# Exploring an antibody interface with a bacterial DUF3850 protein

Our starting design was an antibody Fv modelled against a DUF3850 domain-containing protein from bacteria. Its heavy chain, VH, sat mainly over one target loop, while its light chain, VL, reached across the target's N-terminus and the nearby surface.

Target sequence: MIHALKTEPAYFEASAAGIKGFEVRKNDRPYSPGDYVALNEWNGERYTGKCTLHKIVYILSDPEYCKEGYIILGLEPCAIRTRGEMQEPIPCNRGVPVYER

Starting design: VH: DVQLQESGPSLVKPSQTLSLTCSVTGDSVKNNHWSWIRKFPGNRLEYMGFVGNNRNLYYNPSLKSRISITRDTSKNQYYLDLNSVTTEDTATYYCANSKLDYWGQGTLVTVSA VL: DIVLTQSPATLSVTPGNSVSLSCRASQSVLFFLHWYQQKSHESPRLLIKYISQLVSGIPSRFSGSGSGTDFTLSINSVETEDFGMYFCQQYPDSTPTFGGGTKLEIK

Modelled complex:
């Protein structure tokens, strides 16, 4: 499953730079390990069209460490591999690809 | 092998609460996120929301003041309550897992005076 | 919101012929586009995920293609069991959305 998330430009830039490897979000999506997150840059009025893709590799939901109603998603960056017309997410270990939506 | 089965009334009067049950077999309700979807006359599908663990839930904003999705892990069931129904809530109601790859057979609920 | 527009609304075909069903998104959905079949009096069944990945147990006569905003479900040599409704589905922001469907019927 993929979860599309609005991301403020500063956080988007940090994630696209490979510096920010997590997301703190309301627990209002059916997040599961192995799912994907599309981080969509949102400037407060509209989407800019920029997007990054990540795999959820860990979910921290312990109430001792998380504010009520929130979780922390541990993310691994993904690239999109194209084979003919087929597209698939693959692990990305060199930079974080930025896609247009 | 996961199976889902909807149950509840087929006829509900306007202004009443529509209440449906989904019985889950082949998996534990606590192991997944569980959704309700409805199909209107004319084949329009609408995602209604889900329930999961640890206060993990979501309601479609179009329904947010009227909808409640709950579960009972001891009965291995989850539930839909839709308040203050109108004839526009007439639809076939489906339970499904949140990946939407396992669906119940659907139950038609008619809202009519 | 991302709107999924399916065309045609109804497609009549003689068994043995091939067909293509269109789904268009109002903005790019990358490769996150899925296809469902719903036969009369049945629940939706997932056919294809991520544009082109055939779900286990689905006949190989089904295939998907496309990218970005334009997607196609193809059925090579339609069989009588294939008649019914076909929906595309995307998970755009916080709520999954579906196309309006294409009815595949016997000519």
């Amino acid at each position: 499953m993929i979860h599309a998330l609005k991301t403020e430009p500063a956080y988007f830039e940090a994630s696209a730079a490979g510096i920010k490897g997590f997301e703190v979000r309301k627990n209002d999506r059916p997040y599961s390990p192995g799912d994907y997150v599309a981080l969509n840059e949102w400037n407060g009025e509209r989407y800019t069209g920029k997007c990054t893709l990540h795999k959820i590799v860990y979910i921290l939901s312990d109430p001792e460490y998380c504010k009520e109603g929130y979780i922390i998603l541990g993310l691994e960056p993904c690239a999109i591999r194209t084979r003919g017309e087929m597209q698939e997410p693959i692990p990305c270990n060199r930079g974080v690809p930025v896609y247009e939506r | 092998d996961v199976q889902l089965q909807e149950s509840g009334p087929s006829l509900v009067k306007p202004s009443q609460t529509l209440s449906l049950t989904c019985s889950v077999t082949g998996d534990s309700v606590k192991n997944n996120h569980w959704s309700w979807i409805r199909k209107f006359p004319g084949n329009r599908l609408e995602y209604m929301g889900f329930v999961g663990n640890n206060r993990n839930l979501y309601y479609n904003p179009s329904l947010k003041s009227r909808i409640s999705i709950t579960r009972d892990t001891s009965k291995n069931q989850y539930y839909l309550d839709l308040n203050s129904v109108t004839t526009e809530d007439t639809a076939t109601y489906y339970c499904a897992n949140s990946k939407l790859d396992y669906w119940g057979q659907g139950t038609l609920v008619t809202v009519s005076a | 919101d991302i709107v999924l527009t399916q065309s045609p609304a109804t497609l009549s075909v003689t068994p043995g012929n091939s067909v293509s069903l269109s789904c268009r998104a109002s903005q790019s959905v990358l490769f996150f586009l899925h296809w469902y079949q719903q036969k009369s009096h049945e629940s939706p069944r997932l056919l294809i995920k991520y544009i082109s990945q055939l779900v286990s147990g689905i006949p190989s006569r089904f295939s998907g293609s496309g990218s970005g905003t334009d997607f196609t479900l193809s059925i090579n040599s339609v069989e009588t069991e294939d008649f019914g409704m076909y929906f595309c589905q995307q998970y755009p922001d916080s709520t999954p959305t579906f196309g309006g469907g294409t009815k595949l019927e016997i000519k």

All the structures and outcomes here came from computed models of the interface, not from measurement. Numbering runs sequentially along each chain, and binder residues carry a VH or VL label.

Let's look first at that loop, target N27 to P30. VH F50 lay across target D28, R29 and P30, with VH Y58 against D28, and VH H33 and VH S98 against P30. VH N56 and VL D93 added hydrogen bonds to the loop. At the N-terminus, VH K99 and VL Y91 met target M1, and VL F32 met target I2.

## 1. VL D93I

We began with VL D93I. The aspartate had hydrogen-bonded to target Y47 and, through its backbone, to target R29.

The change was predicted to weaken binding greatly, and the starting design remained the running best. The antibody could no longer be placed reliably on the target. Isoleucine has no polar side-chain group, so losing the bond to Y47 was a plausible cause.

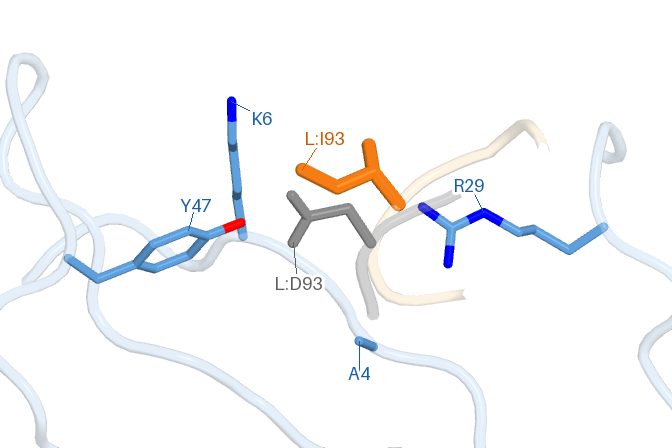
VL D93I near target R29 and Y47, with the old side chain in gray, the new one in orange and target residues in blue. Each close-up shows one of several predicted models, with close polar atoms joined by dashes; some don't hold up in repeat predictions, and the text doesn't count them.

## 2. VL Y91D

Next, VL Y91D replaced a tyrosine that had rested against target M1.

This design was inferior by the score and was set aside. The aspartate made no consistent contact with the target, probably because a short, charged side chain could not replace a broad ring beside methionine.

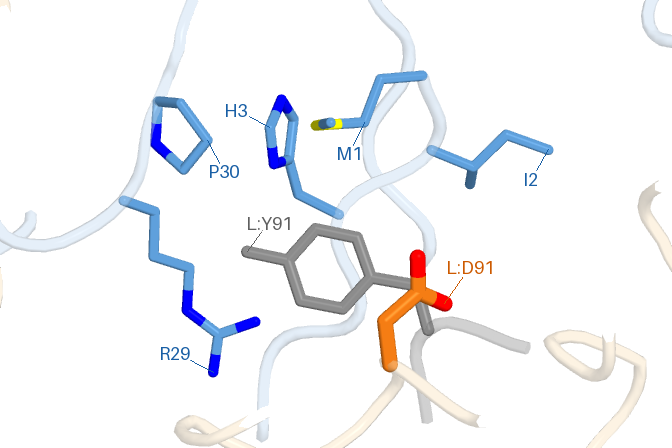
VL Y91D with target M1, I2, H3, R29 and P30.

## 3. VH N56A and VL F32M

This step combined VH N56A with VL F32M. The asparagine had hydrogen-bonded to target N27 and the backbone of N27 and R29, while the phenylalanine had touched target I2.

The pair was predicted to bind more tightly and became the running best. The alanine only grazed the loop, but the methionine reached both target I2 and A4. VH L57 gained a backbone-to-backbone hydrogen bond with target N27, and VH N54 bonded to target S61. A flexible methionine may have suited the nonpolar strand, and the new bonds may have offset the lost ones, but neither change could be credited separately.

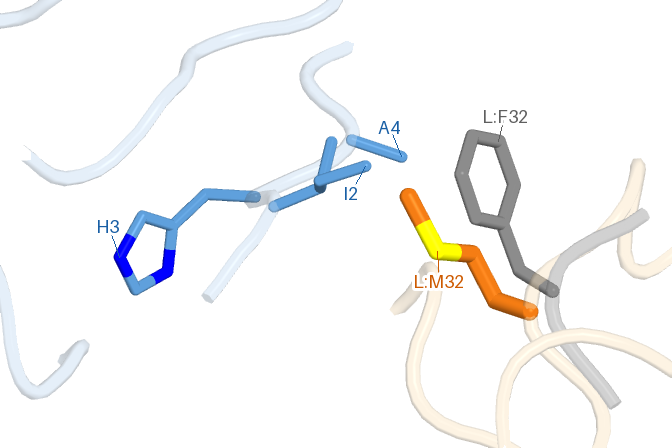
VL F32M beside target I2, H3 and A4, with the old binder laid onto the new pose.

## 4. VL L30I

VL L30I exchanged a leucine, by then in contact with target N40, Y47 and R101, for its isomer.

Predicted binding was essentially unchanged, so the leucine stayed. Isoleucine kept N40 and Y47 but not R101. VL S28 picked up target Y47, while VH L57 lost its bond to target N27, and these trades perhaps cancelled out.

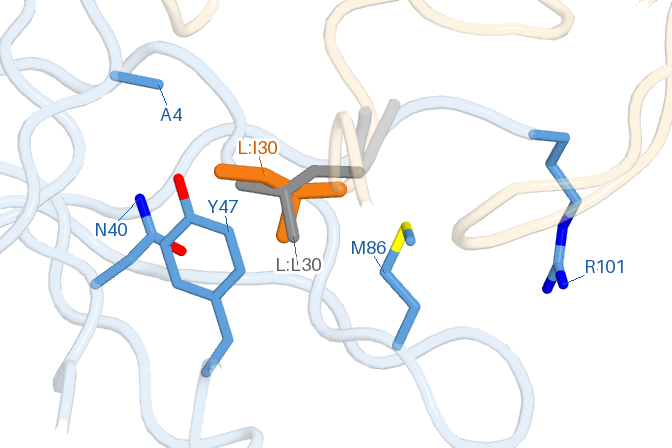
VL L30I among target N40, Y47 and R101.

## 5. VH H33R

Back on the heavy chain, VH H33R altered the histidine that had leaned on target P30.

The design was predicted to bind far more weakly and was dropped. No dependable arrangement of the complex emerged, so we could only suspect that a long, charged arginine fitted poorly beside the proline.

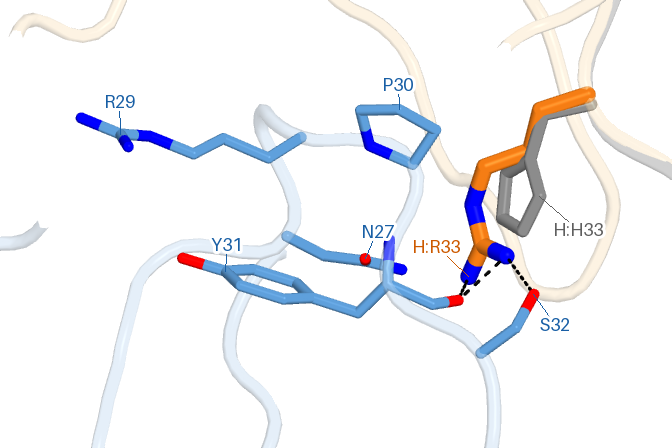
VH H33R next to target R29, P30, Y31 and S32.

## 6. VH F50Y and VL L30V

Here VH F50Y added a hydroxyl to the ring covering target D28, R29 and P30. VL L30V shortened the side chain touching target N40, Y47 and R101.

By the score, this was far inferior, and the running best stood. The tyrosine kept its neighbours and hydrogen-bonded to the R29 backbone, while the valine touched target C51 instead of the leucine's partners. Backbone bonds from VH L57 to target N27 and from VL P92 to target R29 disappeared. Those losses may have outweighed the new bond, though either change could have been responsible.

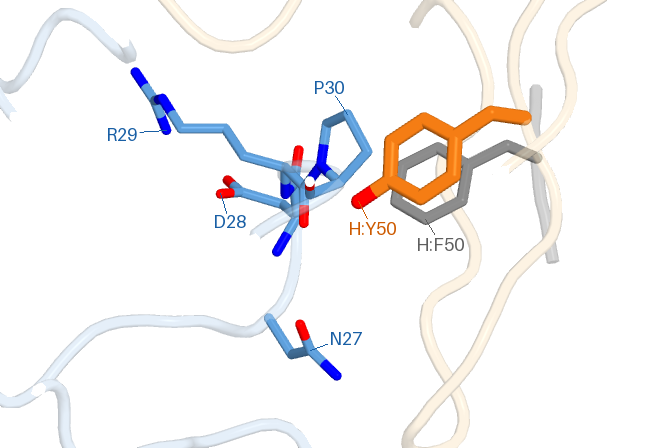
VH F50Y against target N27, D28, R29 and P30.

## 7. VL F31Y and VL S94L

VL F31Y came together with VL S94L. The phenylalanine had contacted target I2, and the serine had only brushed target R29.

The pair left predicted binding about where it was, and neither change was kept. The leucine settled against target D28 and R29, while the tyrosine met target P89 instead of I2. A gain at one site might have masked a loss at the other.

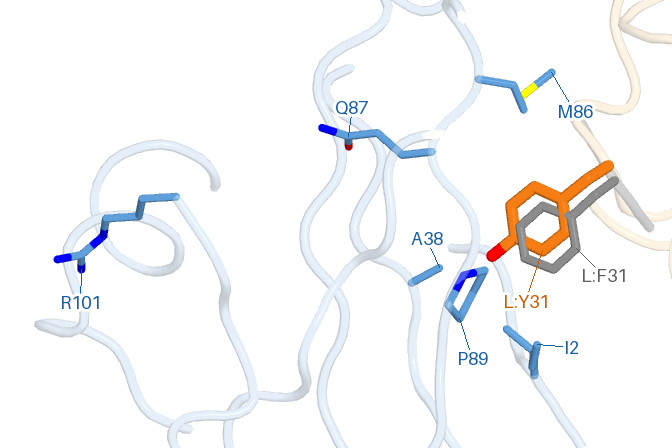
VL F31Y with target I2, A38 and P89.

## 8. VL S94P

VL S94P replaced that same serine, with its glancing contact to target R29.

This was predicted to strengthen binding, and it became the running best. Proline nestled against target D28 and R29. VL Y91 gained a hydrogen bond to target H3 and VL S28 met target Y47, although VH L57 lost its bond to target N27. Leucine had reached the same loop residues, so proline's backbone rigidity may have mattered, but the companion change in step 7 clouded that comparison.

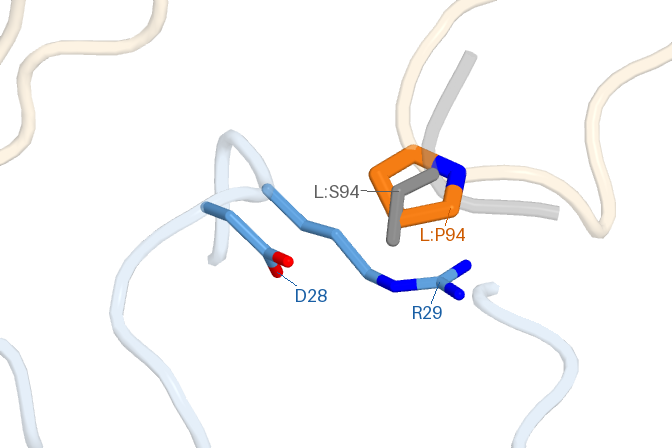
VL S94P beside target D28 and R29.

## 9. VH H33F and VL Y50Q

This step paired VH H33F with VL Y50Q. The histidine had touched target P30, and the tyrosine had lain against target I2 and hydrogen-bonded to its backbone.

Binding was predicted to weaken sharply, so both were discarded. Phenylalanine still met P30, but glutamine found no lasting partner. The antibody shifted, and VL L30 lost target N40 and Y47, even as VH L57 regained its bond to target N27. Releasing I2 may have let the antibody slide, although the histidine's loss could also have contributed.

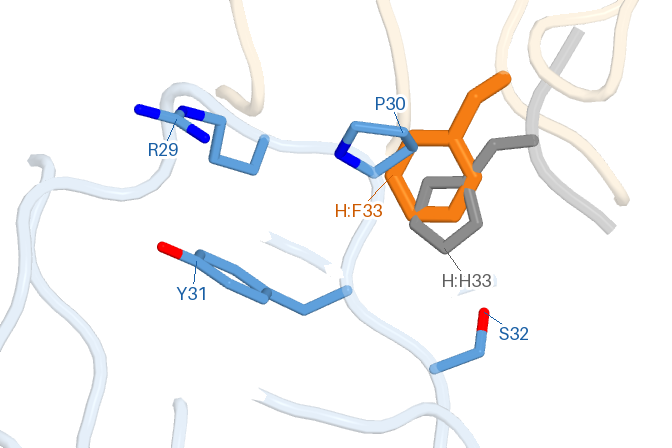
VH H33F near target R29, P30, Y31 and S32.

## 10. VL P92L

VL P92L replaced a proline whose backbone had hydrogen-bonded to target R29.

The result was superior by the score and took over as the running best. Leucine preserved that bond, while VL S28 lost target Y47 and VL Y91 lost target H3. The contacts did not explain the improvement.

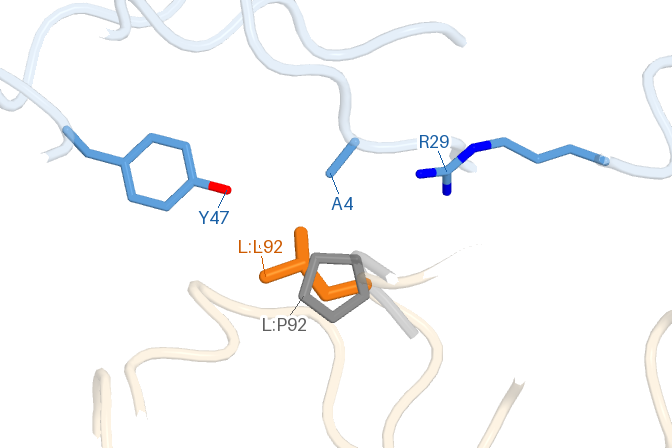
VL P92L with target A4, R29 and Y47.

## 11. VH F50Y and VL L92Y

VH F50Y returned, now with VL L92Y. The phenylalanine had spanned target D28 to P30, and the leucine had carried the backbone bond to target R29.

This design was predicted to bind more weakly and was not kept. VL Y92 retained that bond, reached target A4 and hydrogen-bonded to target Y47. VH Y50 again bonded to the R29 backbone but lost D28. Both designs carrying VH F50Y had fared worse, hinting that its hydroxyl was poorly accommodated, though it was never tested alone.

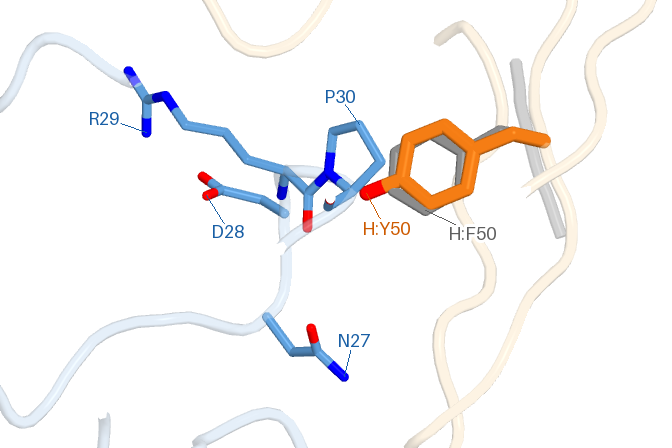
VH F50Y over the target loop from N27 to P30.

## 12. VH H33D and VL L30I

Next came VH H33D with VL L30I. The histidine had rested on target P30, and the leucine on target N40 and Y47.

The combination was inferior by the score, leaving the running best in place. Both new residues kept those partners, but VH N54 lost target I59. Since VL L30I had been neutral in an earlier design, suspicion fell on the aspartate, whose charge may have suited the proline poorly.

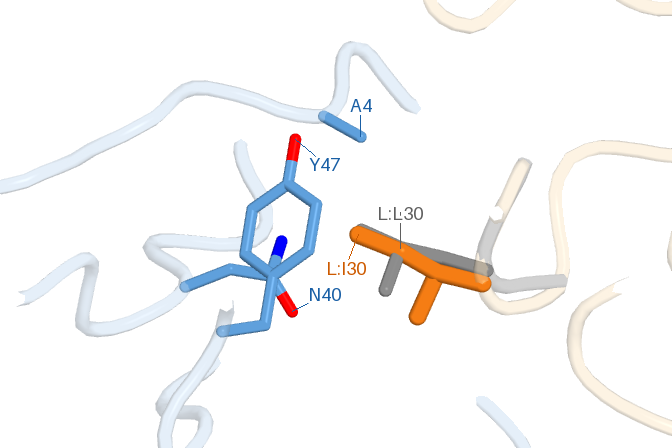
VL L30I alongside target A4, N40 and Y47.

## 13. VH F50V and VH K99D

VH F50V removed the ring lying over target D28, R29 and P30, and VH K99D reversed the charge of a side chain touching target M1.

Together they were predicted to weaken binding, and neither was carried forward. The aspartate still touched M1, but the valine had no stable contact, and VH N54 no longer rested against target S61. Valine was probably too short to reach the loop, though the charge reversal might have cost something too.

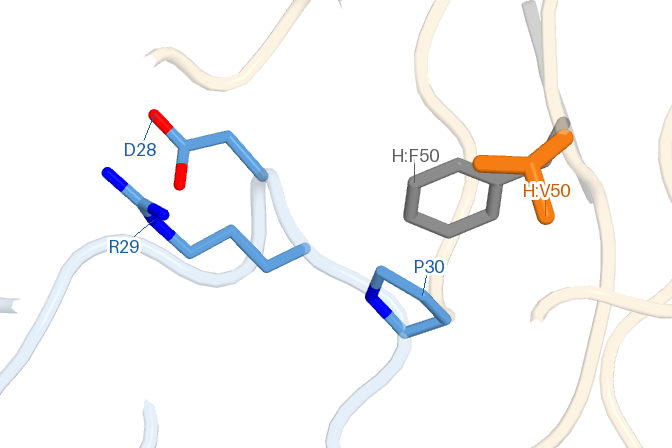
VH F50V with target D28, R29 and P30.

## 14. VH N54R

VH N54R changed an asparagine that had touched target I59 and S61 and bonded through its backbone to target N27.

By the score the designs were about level, so the asparagine remained. Arginine kept those contacts and added target P33, while VL Y50 reached target M86. The position may have been tolerant because its hydrogen bond came from the backbone.

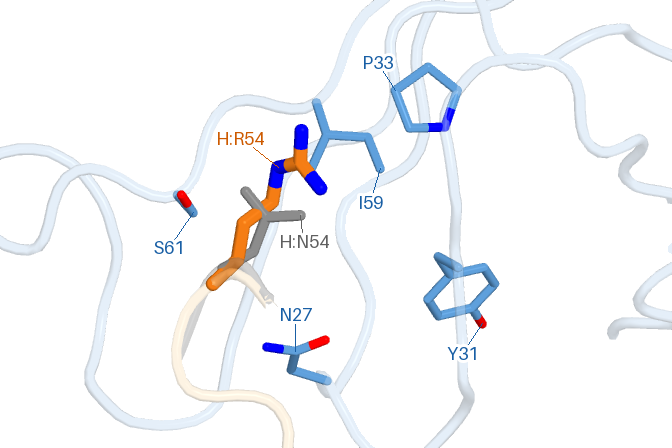
VH N54R among target N27, P33, I59 and S61.

## 15. VH R55Q and VL L30E

This step joined VH R55Q to VL L30E. The arginine had lain against target P63, and the leucine against target N40 and Y47.

The design was predicted to bind more weakly, and the running best held. Glutamine only skimmed target N27, S61 and P63. Glutamate formed a salt bridge with target R101 but left N40 and Y47. The salt bridge apparently did not repay the close contacts lost across the two sites.

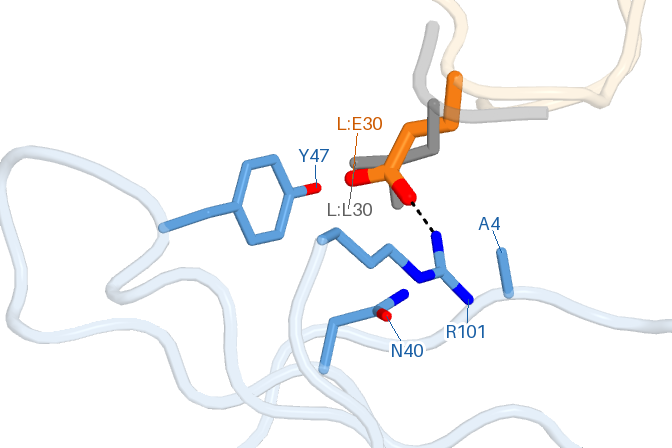
VL L30E near target N40, Y47 and R101.

## The final design and what the target wants

The overall best was the design from step 10, carrying VH N56A, VL F32M, VL P92L and VL S94P. It was predicted to bind far more tightly than the start, with a confidently modelled interface.

Final design: VH: DVQLQESGPSLVKPSQTLSLTCSVTGDSVKNNHWSWIRKFPGNRLEYMGFVGNNRALYYNPSLKSRISITRDTSKNQYYLDLNSVTTEDTATYYCANSKLDYWGQGTLVTVSA VL: DIVLTQSPATLSVTPGNSVSLSCRASQSVLFMLHWYQQKSHESPRLLIKYISQLVSGIPSRFSGSGSGTDFTLSINSVETEDFGMYFCQQYLDPTPTFGGGTKLEIK

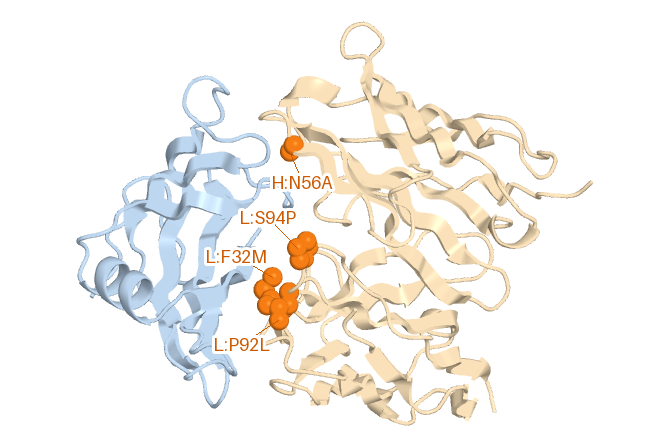
The final complex, with the target in pale blue, the binder in pale orange and side chains that differ from the start as orange spheres.

So what did the predictions favor? Over target D28 to P30, they favored phenylalanine at VH 50, histidine at VH 33 and proline at VL 94. Nearby, they preferred leucine at VL 92, with its backbone bonded to target R29, and aspartate over isoleucine at VL 93.

Along target M1 to A4, the favored designs kept tyrosines at VL 91 and VL 50 and had methionine at VL 32, which arrived together with alanine at VH 56. Target N40 and Y47 accepted leucine or isoleucine at VL 30, and VH 54 tolerated arginine.

The predictions argued against replacing the rings at VH 33, VH 50, VL 50 and VL 91, or putting valine or glutamate at VL 30, although much of that evidence came from paired changes. They gave no reason to trade an existing close fit for an extra hydrogen bond or salt bridge.